Biochemist: The target's only tyrosine sits on a helix at the heart of this site. The protein is a helix-turn-helix family member from Paraburkholderia, and the binder is a nanobody.

Target sequence: MSASLKGPDPSTPLVSLRDVLAFNVRSYRVAKMLSQEQLGFAAGLDRTFVSQVERARVNVSVDNIERLAVALDVAGSDLLKVPHPE

Starting nanobody: QVQLQESGGGLVQPGGSLRLSCAASGDVSSIFAIGWYRQSPGKQRELVATILYFGIRYHVYSVKGRFTISRENAKNAWYLQMNSLKPEDTGVYYCHALLSDGSESWGQGTQVTVSS

Co-folded model of the target and the binder:
């Protein structure tokens, strides 16, 4: 199956801040129709790191949160905000 | 599957306004994001704005402050309010649905023409 632009599961429990960051990074990336490789290129991060961020598998520095936010054209605070369904 | 139908396109003078509508039917509860894309002659289709099911909105830089994507919960309908229109905004505007399983649906498009 080729890679698709699949958003995060809306029912995923967001227990930690890593979970929140993972959910938001993936949500914004998919909303902009970017692959993990394209986001990595735009943020100056490799694709594997982006993948690990989106799976909540890595500690992400404040500087790397900023790089991701700039690449996604959002505020860094938007990446750390707990999403609320409408 | 989700079916999308756009409406609200037309001819408008520079500086004018239009409101595009996108009505969804079918498995609408599976919609993760609704987006508006546009395609000018000779160019690739480009994202204009998107709204996620939990209300987060994104507008590309060239339309920020002029266009607003919104949702009407009671009608499974989404809107693109376009103000301060410029000739550069001319194109066919498409509604796009990204479903939670990663599949996509597209509407047929509605023509927007900004000219005197």
């Amino acid at each position: 199956m080729s890679a698709s632009l699949k958003g995060p599961d809306p029912s995923t429990p967001l227990v930690s801040l890593r979970d929140v960051l993972a959910f938001n990074v993936r949500s914004y990336r998919v909303a902009k129709m970017l692959s993990q490789e394209q986001l990595g290129f735009a943020a100056g991060l490799d694709r594997t790191f982006v993948s690990q961020v989106e799976r909540a598998r890595v500690n992400v520095s404040v500087d790397n949160i900023e790089r991701l936010a700039v690449a996604l054209d959002v505020a860094g605070s938007d990446l750390l905000k707990v999403p609320h369904p409408e | 599957q989700v079916q999308l139908q756009e409406s609200g396109g037309g001819l408008v003078q520079p500086g004018g306004s239009l409101r595009l509508s996108c009505a969804a039917s079918g498995d609408v509860s599976s919609i993760f994001a609704i987006g508006w894309y546009r395609q000018s002659p000779g160019k690739q289709r480009e994202l204009v704005a998107t709204i996620l099911y939990f209300g987060i909105r994104y507008h590309v830089y060239s339309v920020k402050g002029r266009f607003t994507i919104s949702r009407e919960n009671a009608k499974n309908a989404w809107y693109l309010q376009m103000n301060s229109l410029k000739p550069e905004d001319t194109g066919v505007y498409y509604c796009h649905a990204l479903l939670s399983d990663g599949s996509e649906s597209w509407g047929q498009g509605t023509q927007v023409t900004v000219s005197s």

Structural biologist: Every structure and effect here is a prediction, with no binding measurements behind it. Numbering is sequential along each chain, not by an antibody scheme. The nanobody's CDR2 loop supplies most of the starting contacts, helped by CDR1 and CDR3.

Biochemist: In CDR2, Leu52 rests on target Ser27, and Tyr58 on target Lys32 and Asp73. What do Leu52 to Asn and Tyr58 to Ile do together?

Structural biologist: The variant is predicted to bind more weakly, with no reliable placement on the target. Losing either the hydrophobic leucine or the broad ring could cost packing.

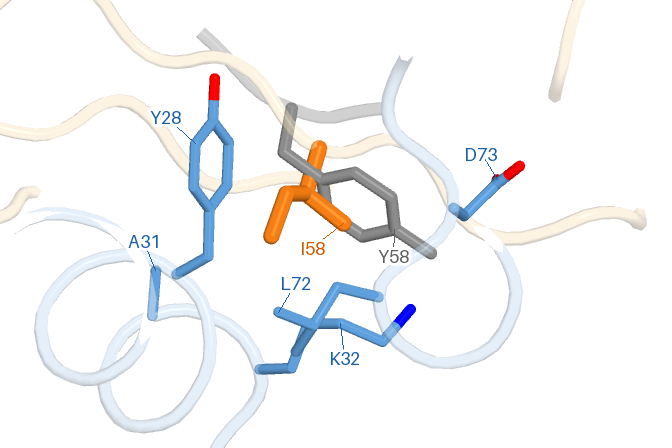
Tyr58 to Ile, old side chain gray and new orange, with target residues including Lys32 and Asp73 in blue. In every panel, a dashed line is a polar contact in that particular model; a bond that most other predictions lack is treated as absent in the text.

Biochemist: Gly55 in CDR2 grazes target Glu86, and Ser100 in CDR3 grazes target Lys6. What about Gly55 to Lys with Ser100 to Leu?

Structural biologist: That is a poorer predicted binder. Lysine could in principle pair with glutamate, but no dependable pose supports that.

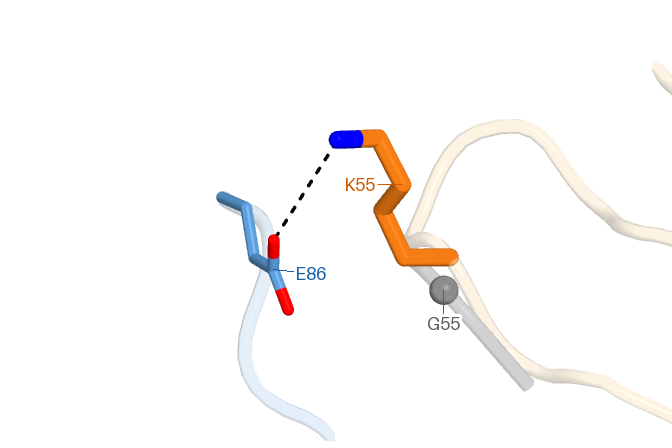
Gly55 to Lys, beside target Glu86.

Biochemist: And Gly55 to Ser alone, by that same glutamate?

Structural biologist: It is predicted to bind more weakly, and its position is uncertain. Since even serine hurts, the loop may need backbone angles that suit glycine.

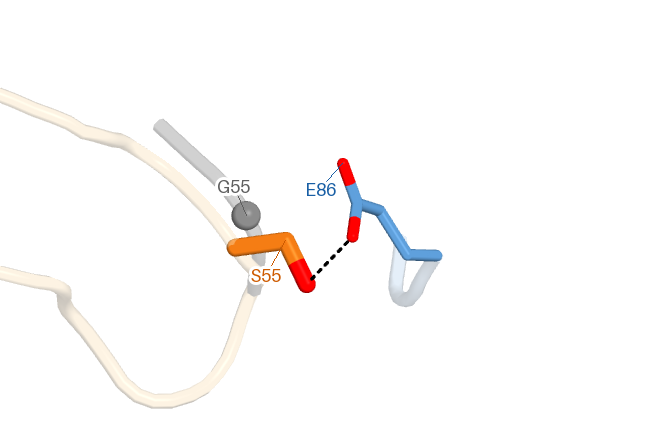
Gly55 to Ser, beside target Glu86.

Biochemist: What about Ser100 to Tyr, where the serine skims target Lys6?

Structural biologist: This too is a poorer predicted binder, with unresolved contacts. A bulky ring may not fit at this edge.

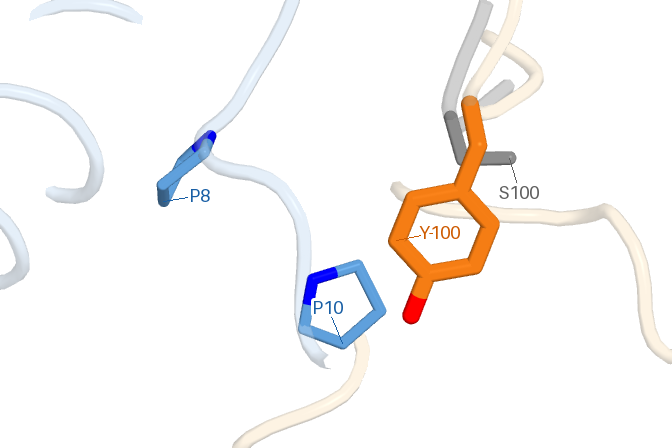
Ser100 to Tyr, with target Pro8 and Pro10.

Biochemist: Ile56 in CDR2 lies against target Tyr28, while Glu104 in CDR3 hardly reaches target Met33. How do Ile56 to Leu and Glu104 to Gln fare?

Structural biologist: The variant is predicted to bind more tightly and replaces the starting design as the baseline. Leu56 stays on Tyr28, and Gln104 settles against Met33. Binder Phe54 gains target Ser27, while binder Thr50 loses target Ala31. A neutral amide probably suits methionine better than a charge does, though either change could be responsible.

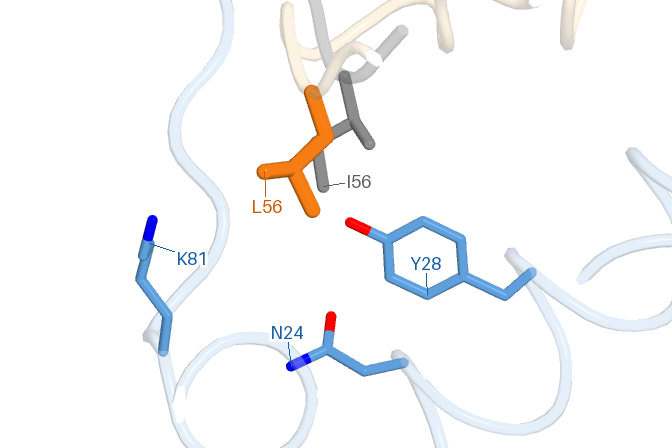
Ile56 to Leu, with target Asn24, Tyr28 and Lys81.

Biochemist: Ser103 in CDR3 has no lasting target contact. What does Ser103 to Thr do?

Structural biologist: Predicted binding is essentially unchanged, so the baseline stays. Threonine finds no steady partner either, which may explain it, although binder Tyr58 gains a hydrogen bond to target Lys32.

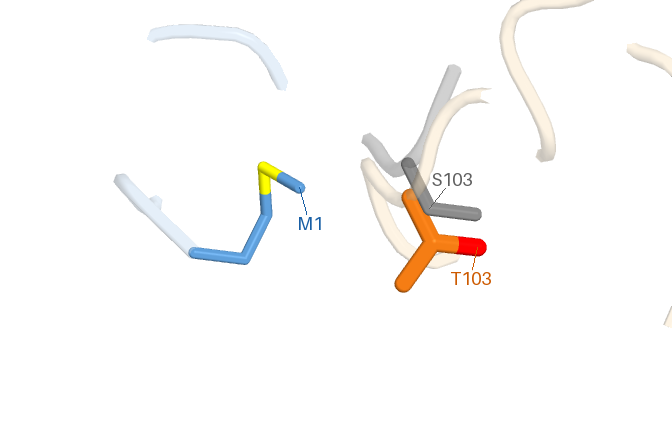
Ser103 to Thr, with target Met1.

Biochemist: Its neighbour Gly102 brushes target Leu5 and Lys6. How about Gly102 to His?

Structural biologist: That is a far poorer predicted binder, without a credible pose. A ring may crowd the target's N-terminal stretch, or CDR3 may need glycine's flexibility.

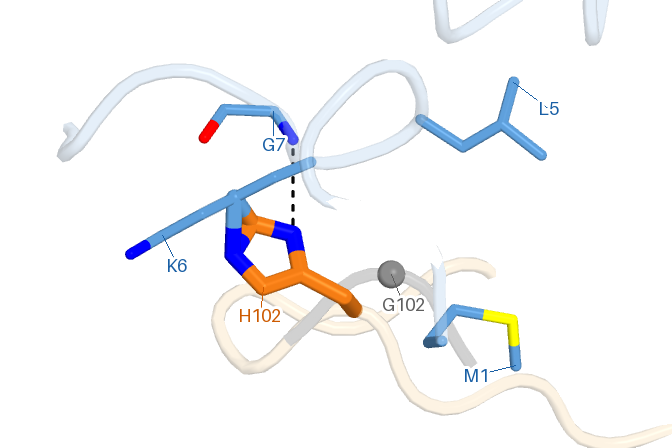
Gly102 to His, near target Leu5, Lys6 and Gly7.

Biochemist: Leu52 now touches target Ser27 and Ala31, and Leu98 in CDR3 meets target Val30. What follows from Leu52 to Val with Leu98 to Phe?

Structural biologist: The variant is predicted to bind much more weakly and cannot be placed reliably. Both positions remain hydrophobic, so shape probably matters: valine may fall short, or phenylalanine may be too large.

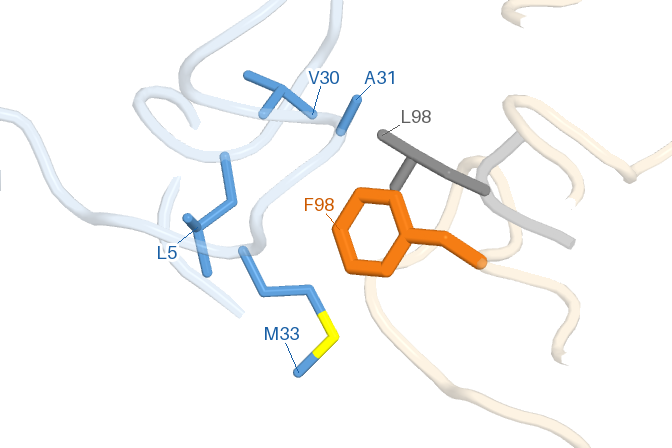
Leu98 to Phe, among target Leu5, Val30, Ala31 and Met33.

Biochemist: Take Gly55 to Val with Gly102 to Leu. What happens where those glycines lightly touch target Glu86, Leu5 and Lys6?

Structural biologist: The result is a much poorer predicted binder, with no settled pose. That fits the single changes, which suggest neither position welcomes a side chain.

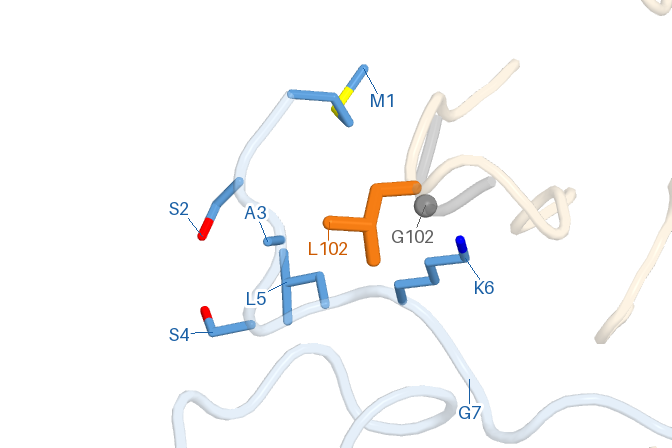
Gly102 to Leu, overlaid on the baseline's pose, near target Leu5 and Lys6.

Biochemist: In CDR2, Phe54 nestles among target Phe23, Ser27 and Pro83, and Arg57 just reaches target Glu86. What about Phe54 to Trp with Arg57 to His?

Structural biologist: It is predicted to bind more weakly, and the new contacts are uncertain. Tryptophan may overfill that niche, or losing arginine may remove an attraction to the glutamate.

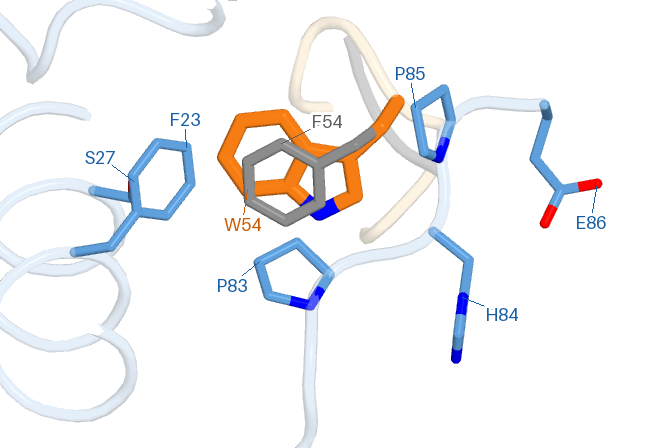
Phe54 to Trp, among target Phe23, Ser27 and Pro83.

Biochemist: In this baseline, Tyr58 lies on target Lys32 and hydrogen-bonds to target Asp73, while Leu52 covers target Ser27 and Ala31. How does Leu52 to Asn do with Tyr58 to Gln?

Structural biologist: It is a far poorer predicted binder and has no convincing placement. Polar amides probably replace the leucine and ring surfaces badly, though their shares cannot be separated.

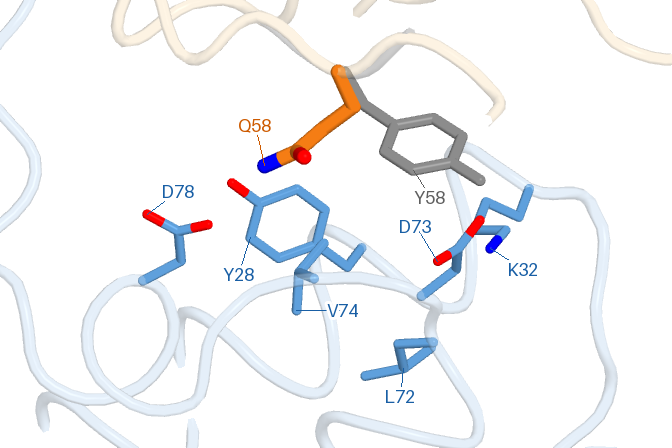
Tyr58 to Gln, overlaid on the baseline's pose, near target Lys32 and Asp73.

Biochemist: Leu56 leans on target Tyr28. What does Leu56 to Pro do?

Structural biologist: This variant is predicted to bind more tightly and becomes the baseline. Pro56 keeps the tyrosine contact, and binder Ala33 now meets target Ala31. Proline sits well against aromatic rings and may also stiffen CDR2 in a useful shape.

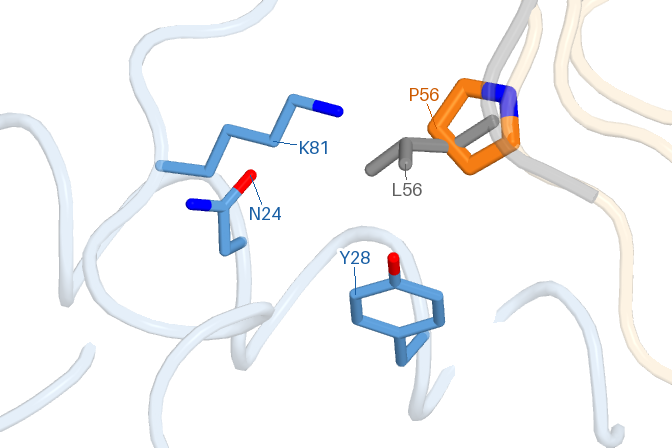
Leu56 to Pro, with target Asn24, Tyr28 and Lys81.

Biochemist: Tyr58 still engages target Lys32 and Asp73, and Gln104 target Met33. What about Tyr58 to Lys with Gln104 to Val?

Structural biologist: That variant is predicted to bind far more weakly, with no trustworthy pose. Lysine might attract Asp73, but it gives up the ring and could repel Lys32. Valine may also be too short for Met33.

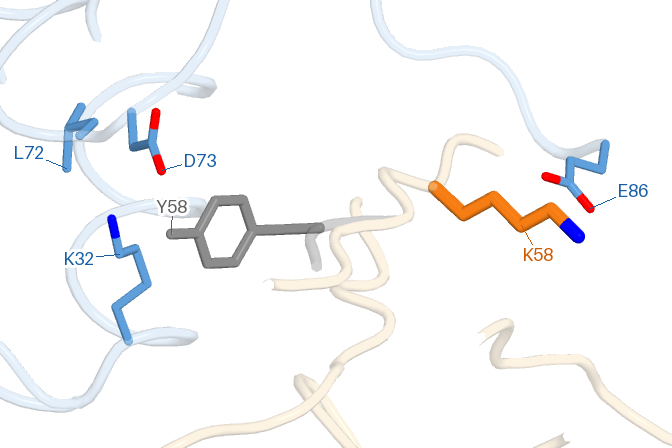
Tyr58 to Lys, overlaid on the baseline's pose, near target Lys32 and Asp73.

Biochemist: And Phe54 to Tyr with Tyr58 to Trp? The phenylalanine contacts target Phe23, Ser27 and Pro83, and the tyrosine target Lys32 and Asp73.

Structural biologist: This is a much better predicted binder, and both changes enter the baseline. Tyr54 keeps its neighbours and adds a hydrogen bond to target Asn24, presumably through its hydroxyl. Trp58 preserves the packing and the hydrogen bond to Asp73. The new bond, the broader ring or both may account for the gain.

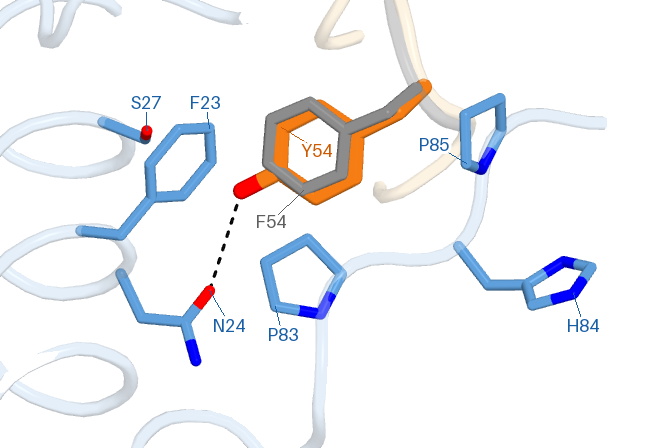
Phe54 to Tyr, among target Phe23, Asn24, Ser27 and Pro83.

Biochemist: Phe32 in CDR1 spans target Gly7, Pro8, Ser27 and Val30, and His96 in CDR3 touches target Met33. How do Phe32 to Ile and His96 to Tyr fare?

Structural biologist: They give a far poorer predicted binder whose contacts are unresolved. Isoleucine may fail to bridge the target's loop and helix, or tyrosine may crowd the methionine.

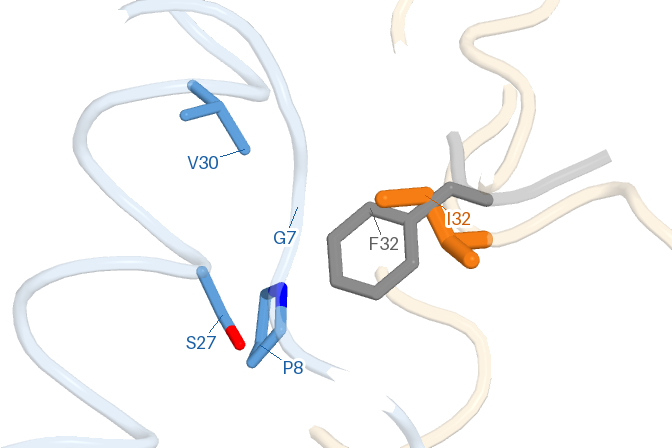
Phe32 to Ile, with target Gly7, Pro8, Ser27 and Val30.

Biochemist: Tyr54 engages target Phe23, Asn24, Ser27 and Pro83, while Ser103 lacks a steady partner. What about Tyr54 to Val with Ser103 to Ala?

Structural biologist: It is predicted to bind much more weakly, with no clear placement. Losing the ring and its hydrogen bond is the likelier cause, since position 103 tolerates threonine, but alanine's effect is not isolated.

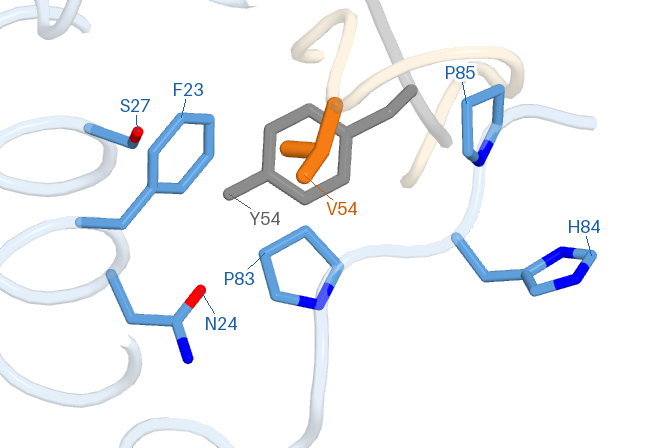
Tyr54 to Val, overlaid on the baseline's pose, among target Phe23, Asn24, Ser27 and Pro83.

Biochemist: Which design comes out best overall?

Structural biologist: The one carrying Phe54 to Tyr, Ile56 to Pro, Tyr58 to Trp and Glu104 to Gln. It is predicted to bind far more tightly than the start, with a confidently modelled interface.

Final nanobody: QVQLQESGGGLVQPGGSLRLSCAASGDVSSIFAIGWYRQSPGKQRELVATILYYGPRWHVYSVKGRFTISRENAKNAWYLQMNSLKPEDTGVYYCHALLSDGSQSWGQGTQVTVSS

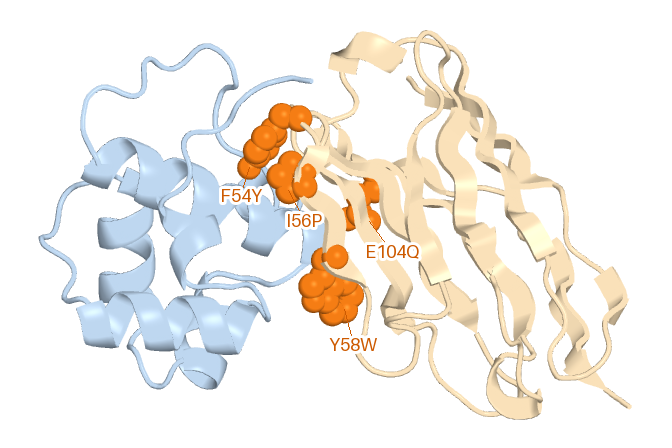
The whole final complex, target pale blue and binder pale orange, with side chains that differ from the start as orange spheres.

Biochemist: So what does this target want from a binder?

Structural biologist: The predictions favor a CDR2 fitted closely to the helix bearing target Tyr28. That means proline at 56 against that tyrosine, leucine at 52 over target Ser27, Tyr28 and Ala31, and aromatic rings that can hydrogen-bond: Tyr54 to target Asn24, and Trp58 to target Asp73.

Around them, binder Phe32 and Leu98 offer hydrophobic surface to target Val30, while binder Tyr37, His96 and a neutral Gln104 gather around target Met33. In the binder's framework, Leu47 meets target Lys32, and Lys64 forms a salt bridge with target Asp73.

Single changes argue against replacing binder Gly55 or Gly102, or putting a bulky ring at 100. With less certainty, because the changes come in pairs, the predictions also disfavor shrinking Leu52 or making it polar, enlarging 96 or 98, and removing the rings at 32, 54 or 58.